# Design review: a nanobody against a MoaD/ThiS family protein

The target was a MoaD/ThiS family protein from Chloroflexota, or possibly one domain of it. Its site spanned strand and helix surfaces and the loops beside them.

Target sequence: MEIEVKLYGQLRRYRPEGATGAAHQPFAWPLTAGDTAVSLAQALGIPDGLVNAVAVNGTAVQPDTPLHPGDKVSLFPPSAGGV

Starting binder, a 122-residue nanobody (VHH): EVQLVESGGGVVQPGGSLRLSCAASGFTFSKHPMYWYRQAAGIERELIASIIKDGSTYLVDSVKGRFTISRDNSENTMYLQMNSLRAEDTGLYYCAAIIPSEENPSSLKRYWGQGTLVTVSS

Predicted complex (target, then binder):
């Protein structure tokens, strides 16, 4: 059971060792029951406060929203602009 | 073959300490994050601690200040030092790794140990 993860901006440095593809491309990540964007960020080693926004399947969500198999998850750093 | 073997579980009184070990083989240990999960009866496994390759660590709030996660890359072993144990810490403790799949190396897979039981009782 997997999700697709895309890291934006400075978060790309936290792409896991062994993930295939270029740094800007999405990668598959194995999902555990109860995972959220918070637990995903922690498992990737992203420091607290460096994830400013989370989108799941194109929709902005709260970071503690449960993730499900097949979700497309985007993590955004703090940056200029309101998006 | 990827193998993760936990040890160090046992019965301890409240306020006591235990040190768990996770011996790893079959992959390049030093290049990958390692994780501790805990499973209390009737509850799904929860992530409680992680350590990434640069040594940075995360611990959930309920164990911060009481547990310490560490790794020894020369021994391919991760540790969980558990101090000031409470009854709520009782459960099976699993180590885990997320690494390229043996069956499909272009995808990542979570590998589990078999777990070690920690019981905190008076």
């Amino acid at each position: 059971m997997e999700i697709e993860v895309k890291l934006y901006g400075q978060l790309r440095r936290y792409r896991p060792e062994g993930a295939t593809g270029a740094a800007h491309q999405p990668f598959a990540w194995p999902l555990t029951a109860g995972d959220t964007a918070v637990s995903l960020a922690q498992a990737l080693g992203i420091p607290d406060g460096l994830v400013n926004a989370v989108a799941v399947n194109g929709t902005a969500v709260q970071p503690d929203t449960p993730l499900h198999p097949g979700d497309k998850v985007s993590l955004f750093p703090p940056s200029a602009g309101g998006v | 073959e990827v193998q993760l073997v936990e040890s160090g579980g046992g019965v301890v009184q409240p306020g006591g300490s235990l040190r768990l070990s996770c011996a790893a083989s079959g992959f390049t240990f030093s290049k990958h994050p390692m994780y501790w999960y805990r499973q209390a009866a009737g509850i799904e496994r929860e992530l409680i601690a992680s350590i990434i390759k640069d040594g940075s660590t995360y611990l959930v709030d309920s164990v911060k200040g009481r547990f310490t996660i560490s790794r020894d890359n020369s021994e391919n072993t991760m540790y969980l030092q558990m101090n000031s144990l409470r009854a709520e810490d009782t459960g099976l403790y699993y180590c885990a790794a997320i690494i390229p799949s043996e069956e499909n190396p272009s995808s990542l897979k979570r590998y589990w140990g078999q777990g070690t039981l920690v019981t905190v009782s008076s």

All structures and binding effects were computed, and none was measured. Numbering is sequential along each chain and follows no antibody scheme.

At the start, the binder's CDR1 met target loop residue E17 and helix residue A43. CDR2 reached the target's E17, Q42 and G45, while CDR3 lay across its strand residues W29 and P30 and the nearby loops. Each candidate was made from the incumbent, the best design up to that point, and compared with it.

## CDR1 and the target's E17 loop

The first candidate carried H32Y, replacing a CDR1 histidine that rested against target E17. The mutation was annotated as affinity-enhancing in the prediction, and the candidate became the incumbent. Y32 still lay against E17, while binder R110 exchanged its hydrogen bond to target T32 for a packing contact. The larger ring may have covered the loop better, although the contacts did not show a clear cause.

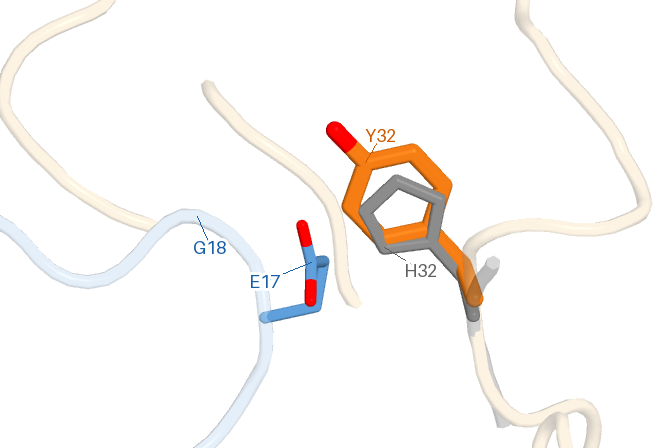
H32Y beside target E17 and G18, with the old side chain in gray, the new one in orange and the target's residues in blue. Throughout, dashed lines are the polar contacts of just the one model drawn; the text follows the consensus of the predictions, so the two can differ.

## CDR3 along the target's strands

S107Y and L108F came together in CDR3, where S107 had only grazed target E2 and L108 had sat against target P16, G18 and W29. The pair was predicted to make the binder bind worse and was dropped. Y107 packed against E2, F108 added target A19 and P30, and binder R110 returned to hydrogen bonding with T32. The rings may have fitted poorly despite touching more, but neither could be blamed separately.

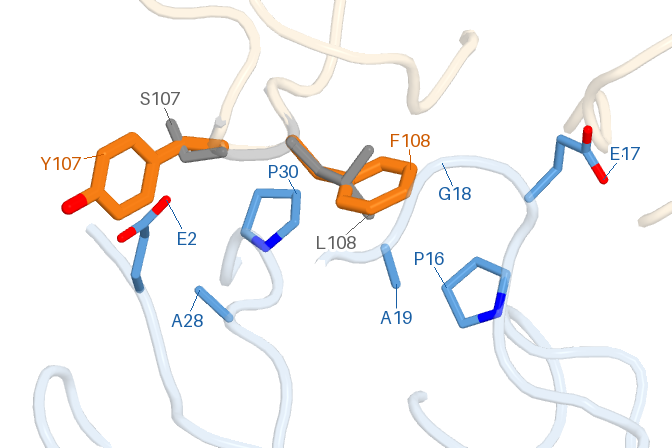
S107Y and L108F with target E2, the P16 to A19 loop, A28 and P30.

K109V replaced a CDR3 lysine that made only glancing contact with target P30. Carrying it, the nanobody was expected to be a weaker binder than the incumbent, so K109 stayed. The valine was just as peripheral, while binder L108 gained target A19 and R110 switched to a hydrogen bond with T32. These contacts did not explain the loss.

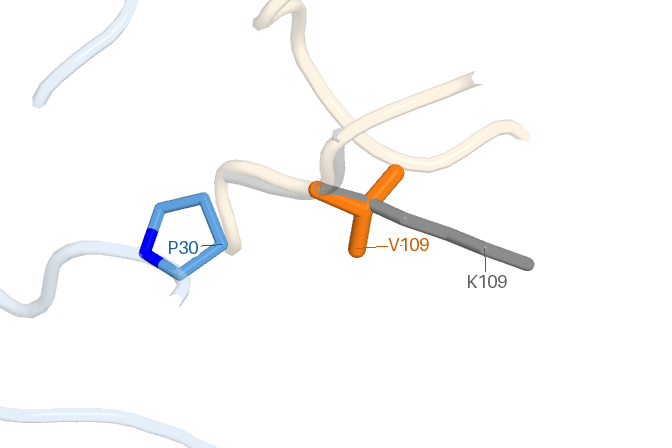
K109V next to target P30.

K109L put leucine in place of the same lysine at the margin of target P30. Relative to the incumbent, it weakened the modelled association and was set aside. Leucine also scarcely reached P30, and binder R110 made the same switch at T32. Since both hydrophobic replacements lost ground, the lysine may have helped through its charge or its suitability for an exposed position.

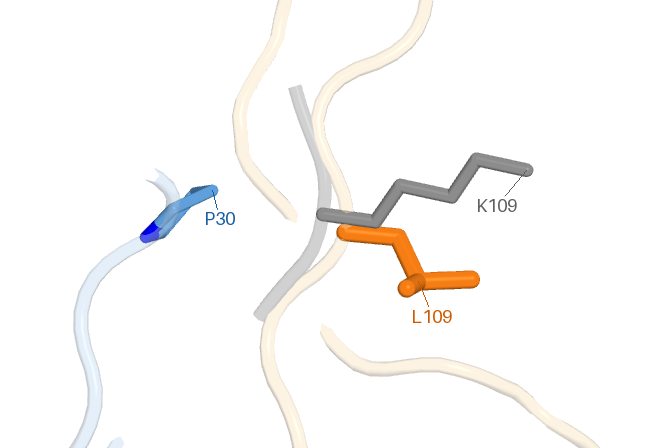
K109L next to target P30.

R110E reversed the charge of a CDR3 arginine that hydrogen bonded to the backbone of target P30 and lay against P30 and T32. The computed outcome was strongly negative for binding, and the incumbent stood. No reliable pose emerged. A glutamate side chain cannot normally donate a hydrogen bond to a backbone carbonyl, so the mutation probably removed an anchor.

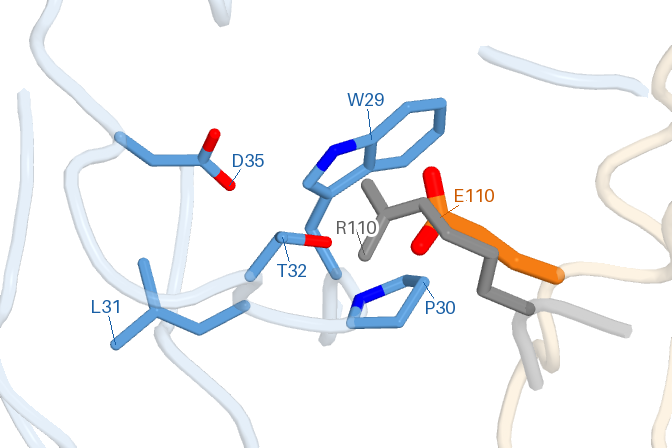
R110E with target W29 to T32 and D35.

## The helix contact and the strand face

Y35R changed the CDR1 tyrosine that pressed against target A43 and hydrogen bonded to its backbone. Its predicted annotation was sharply affinity-reducing, and it was not kept. The binder could not be placed with confidence, leaving the new contacts unknown. Arginine can donate hydrogen bonds, but a flexible, charged chain was probably a poor substitute for a rigid ring against the helix.

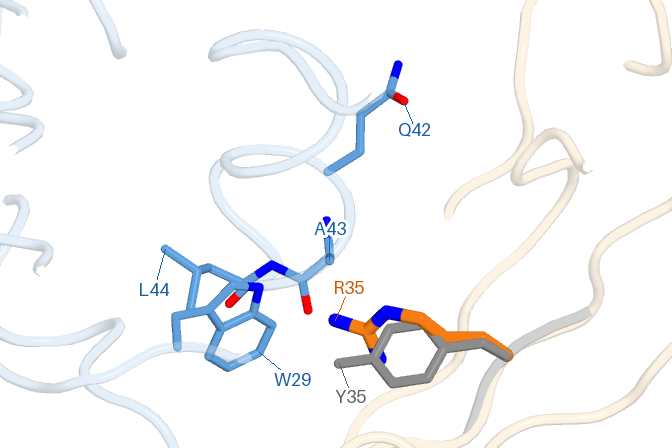
Y35R laid onto the earlier design's pose, with target W29, Q42, A43 and L44.

L108K introduced a charge where the CDR3 leucine nestled among target P16, G18 and W29. In the prediction it made the binder bind far worse, so leucine remained. The model gave no dependable arrangement of the complex. The proline and tryptophan offered a largely nonpolar surface, where burying a charged amine would likely be costly.

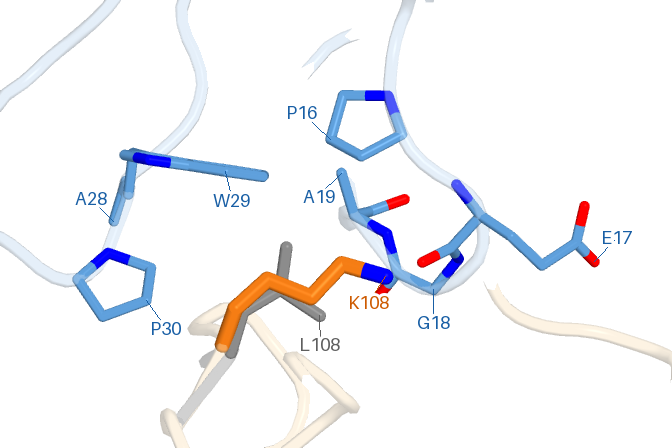
L108K laid onto the earlier design's pose, with target P16 to A19 and A28 to P30.

The next candidate combined I98L and R110H in CDR3. I98 had rested on target W29 and P30, and R110 had bonded to the P30 backbone while touching T32. With both mutations, the nanobody was predicted to be a much weaker binder than the incumbent, and neither was retained. Its pose was uncertain. Histidine may have been too short to replace the arginine, though the altered branching at position 98 could also have contributed.

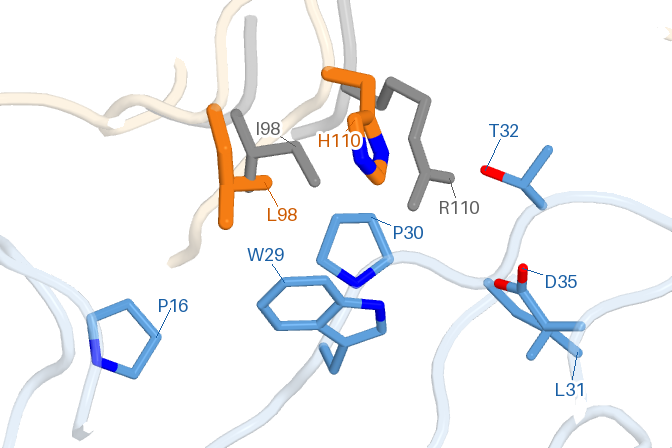
I98L and R110H with target P16, W29 to T32 and D35.

S107R lengthened the CDR3 serine that had only brushed target E2. Relative to the incumbent, it strengthened the predicted association and was carried forward with H32Y. R107 formed a salt bridge with E2. The likely reason was that arginine had both the reach and the complementary charge to engage a carboxylate that serine had left largely unused.

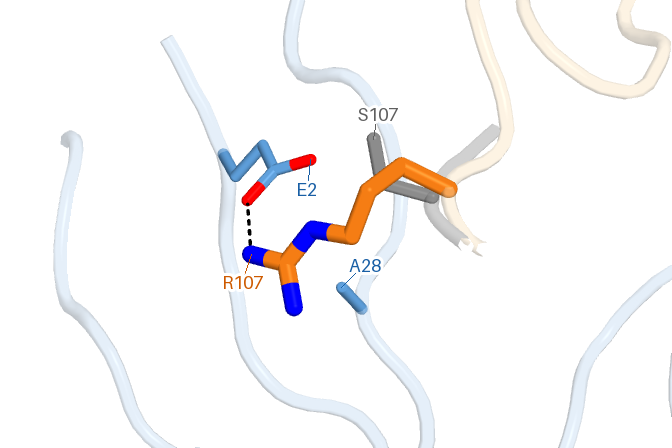
S107R with target E2 and A28.

Y32Q and Y35D replaced two CDR1 rings, the first lying on target E17 and the second packed and hydrogen bonded at target A43. Computed against the new incumbent, the outcome was heavily negative for binding, and both tyrosines stayed. No trustworthy pose was obtained. Losing the helix contact would agree with the Y35R result, but this candidate did not separate the two mutations.

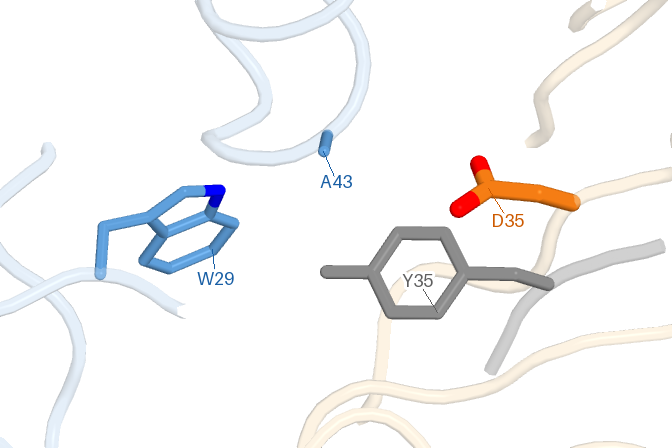
Y35D with target W29 and A43.

I52N and R110L paired a change in CDR2, where I52 by then only skimmed target G45, with removal of the arginine at target P30 and T32. The pair was annotated as greatly reducing predicted affinity and was discarded. The binding geometry was unresolved. Leucine's side chain could not supply the arginine's hydrogen bond, a plausible cause, although the share due to N52 was unknown.

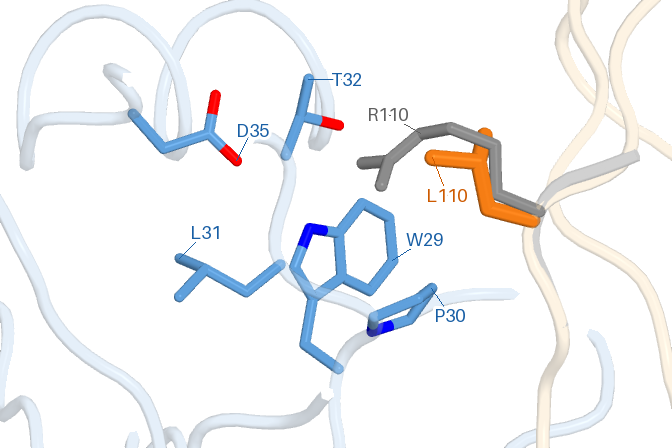
R110L with target W29 to T32 and D35.

Y32W and L108W enlarged the CDR1 residue on target E17 and the CDR3 residue then touching target P16, G18, A19 and W29. Together they were predicted to make the binder bind much worse, and the incumbent was unchanged. The model did not settle on a convincing pose. Crowding at position 108 would fit the earlier candidate containing L108F, but neither aromatic replacement there was tested alone.

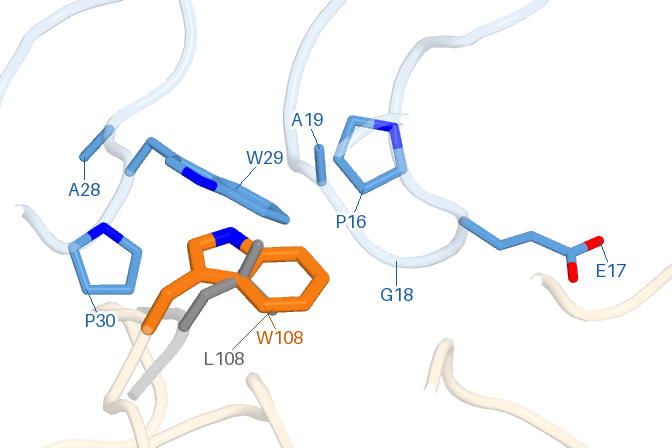
L108W with target P16 to A19 and A28 to P30.

## Binder position 110 beside target P30 and T32

R110P placed proline where the arginine had bonded to the backbone of target P30 and leaned on P30 and T32. Carrying it, the nanobody was expected to be a far weaker binder than the incumbent, and it was rejected. P110 still packed against P30, but the hydrogen bond and the T32 contact were gone. Packing alone appeared insufficient, and proline may also have distorted CDR3.

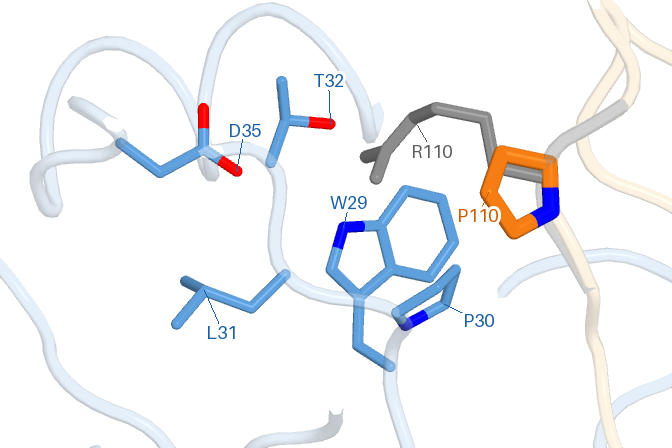
R110P with target W29 to T32 and D35.

R110D exchanged that same arginine, with its hold on target P30 and T32, for a short acidic residue. Relative to the incumbent, it greatly weakened the modelled association and was not adopted. D110 kept only the packing against P30. As with glutamate, the missing hydrogen bond donor probably mattered, and a negative charge near target D35 may have added repulsion.

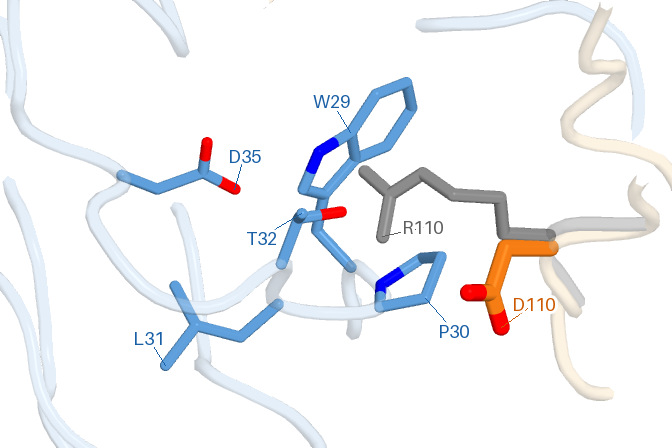
R110D with target W29 to T32 and D35.

R110S substituted a small, neutral side chain for the arginine spanning target P30 and T32. The computed outcome was negative for binding, though less severely than for the other changes here, and R110 was kept. Serine hardly reached P30 and lacked the hydrogen bond, while binder framework residue W112 came to rest on T32. That contact, or the absence of an acidic charge or proline's constraint, may have softened the loss.

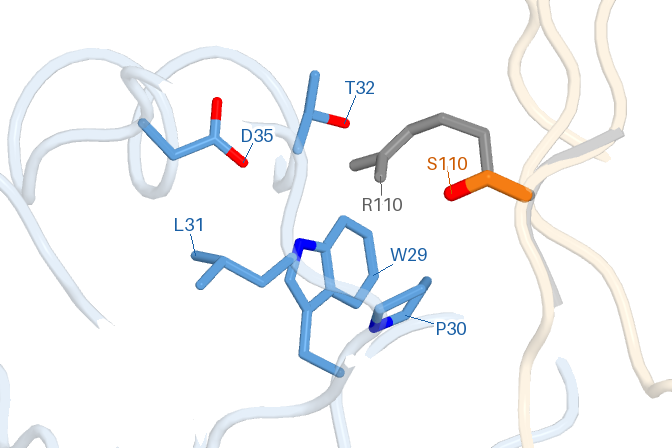
R110S with target W29 to T32 and D35.

## CDR2 and the target's helix

Y58N shortened a CDR2 tyrosine that had hydrogen bonded to target Q42 in the starting design but made only marginal contact with it in the incumbent. The predicted annotation was affinity-enhancing, and the mutation joined H32Y and S107R. N58 packed against Q42. The smaller polar side chain may have fitted more easily beside the glutamine than the ring had.

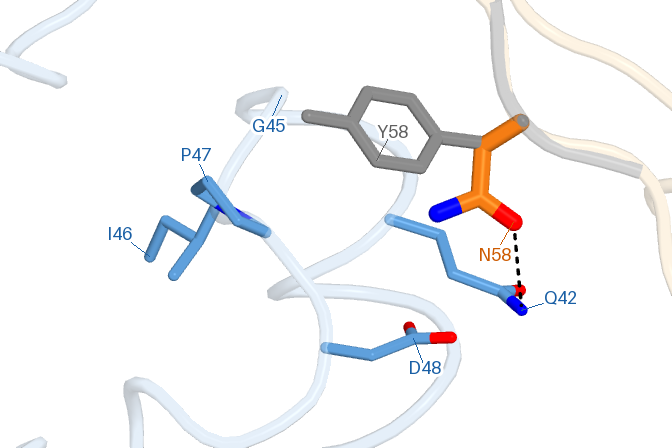
Y58N with target Q42 and G45 to D48.

I52F and I98V enlarged the CDR2 residue at the fringe of target G45 and trimmed the CDR3 residue on target W29 and P30. The pair was predicted to make the binder bind better, and both were kept. F52 lay across target A43, L44 and G45, while V98 preserved the isoleucine's contacts. Elsewhere, binder L108 packed against A19 and W112 against T32, R110 traded packing for a hydrogen bond at T32, and binder S50 lost a hydrogen bond to the Q42 backbone. The ring's wider coverage was a plausible source of the gain, but neither mutation was isolated.

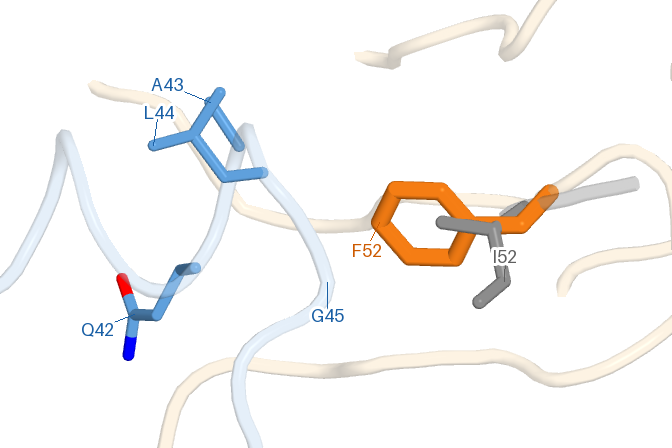
I52F with target Q42, A43, L44 and G45.

## The whole interface

The best design overall carried H32Y, I52F, Y58N, I98V and S107R. It ranked far above the start in predicted binding, and its interface was modelled with confidence.

Final sequence: EVQLVESGGGVVQPGGSLRLSCAASGFTFSKYPMYWYRQAAGIERELIASIFKDGSTNLVDSVKGRFTISRDNSENTMYLQMNSLRAEDTGLYYCAAVIPSEENPSRLKRYWGQGTLVTVSS

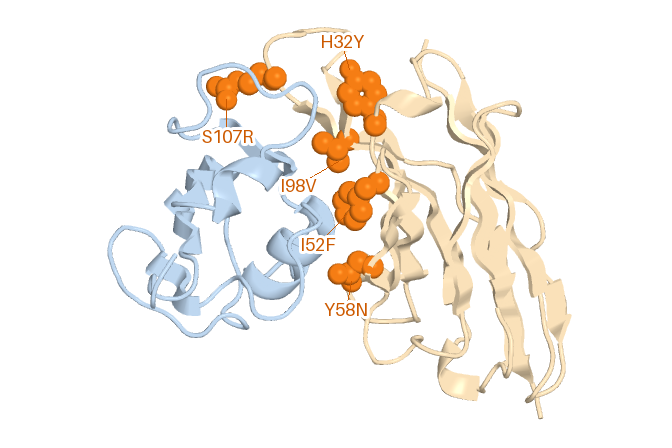
The final complex, with the target in pale blue, the binder in pale orange and the side chains that differ from the start as orange spheres.

The predictions favored a binder anchored by Y35, L108 and R110, each of which suffered a large computed loss from a single mutation. Position 35 suited a ring able to hydrogen bond to the backbone of target A43. Position 108 suited a medium aliphatic side chain between the target's P16 loop and W29. Position 110 called for a long hydrogen bond donor reaching the target's P30 backbone and T32, and no candidate lacking that arginine matched its incumbent.

Around these anchors, the predictions preferred tyrosine at 32 against target E17, arginine at 107 paired with target E2, a compact asparagine at 58 beside target Q42, and lysine at 109 despite its slight contact. Phenylalanine at 52 over the end of the helix and valine at 98 on the strand were supported only as a pair. The final model also had untested framework contacts: binder E44 on target A33, L47 on Q42 and A43, W112 on T32, and a salt bridge from K64 to D48.

The predictions argued against charged replacements at 35, lysine at 108, hydrophobic replacements at 109, and giving up R110, especially for an acid or proline. Aromatic residues at 108 also appeared best avoided, although that evidence came only from paired mutations.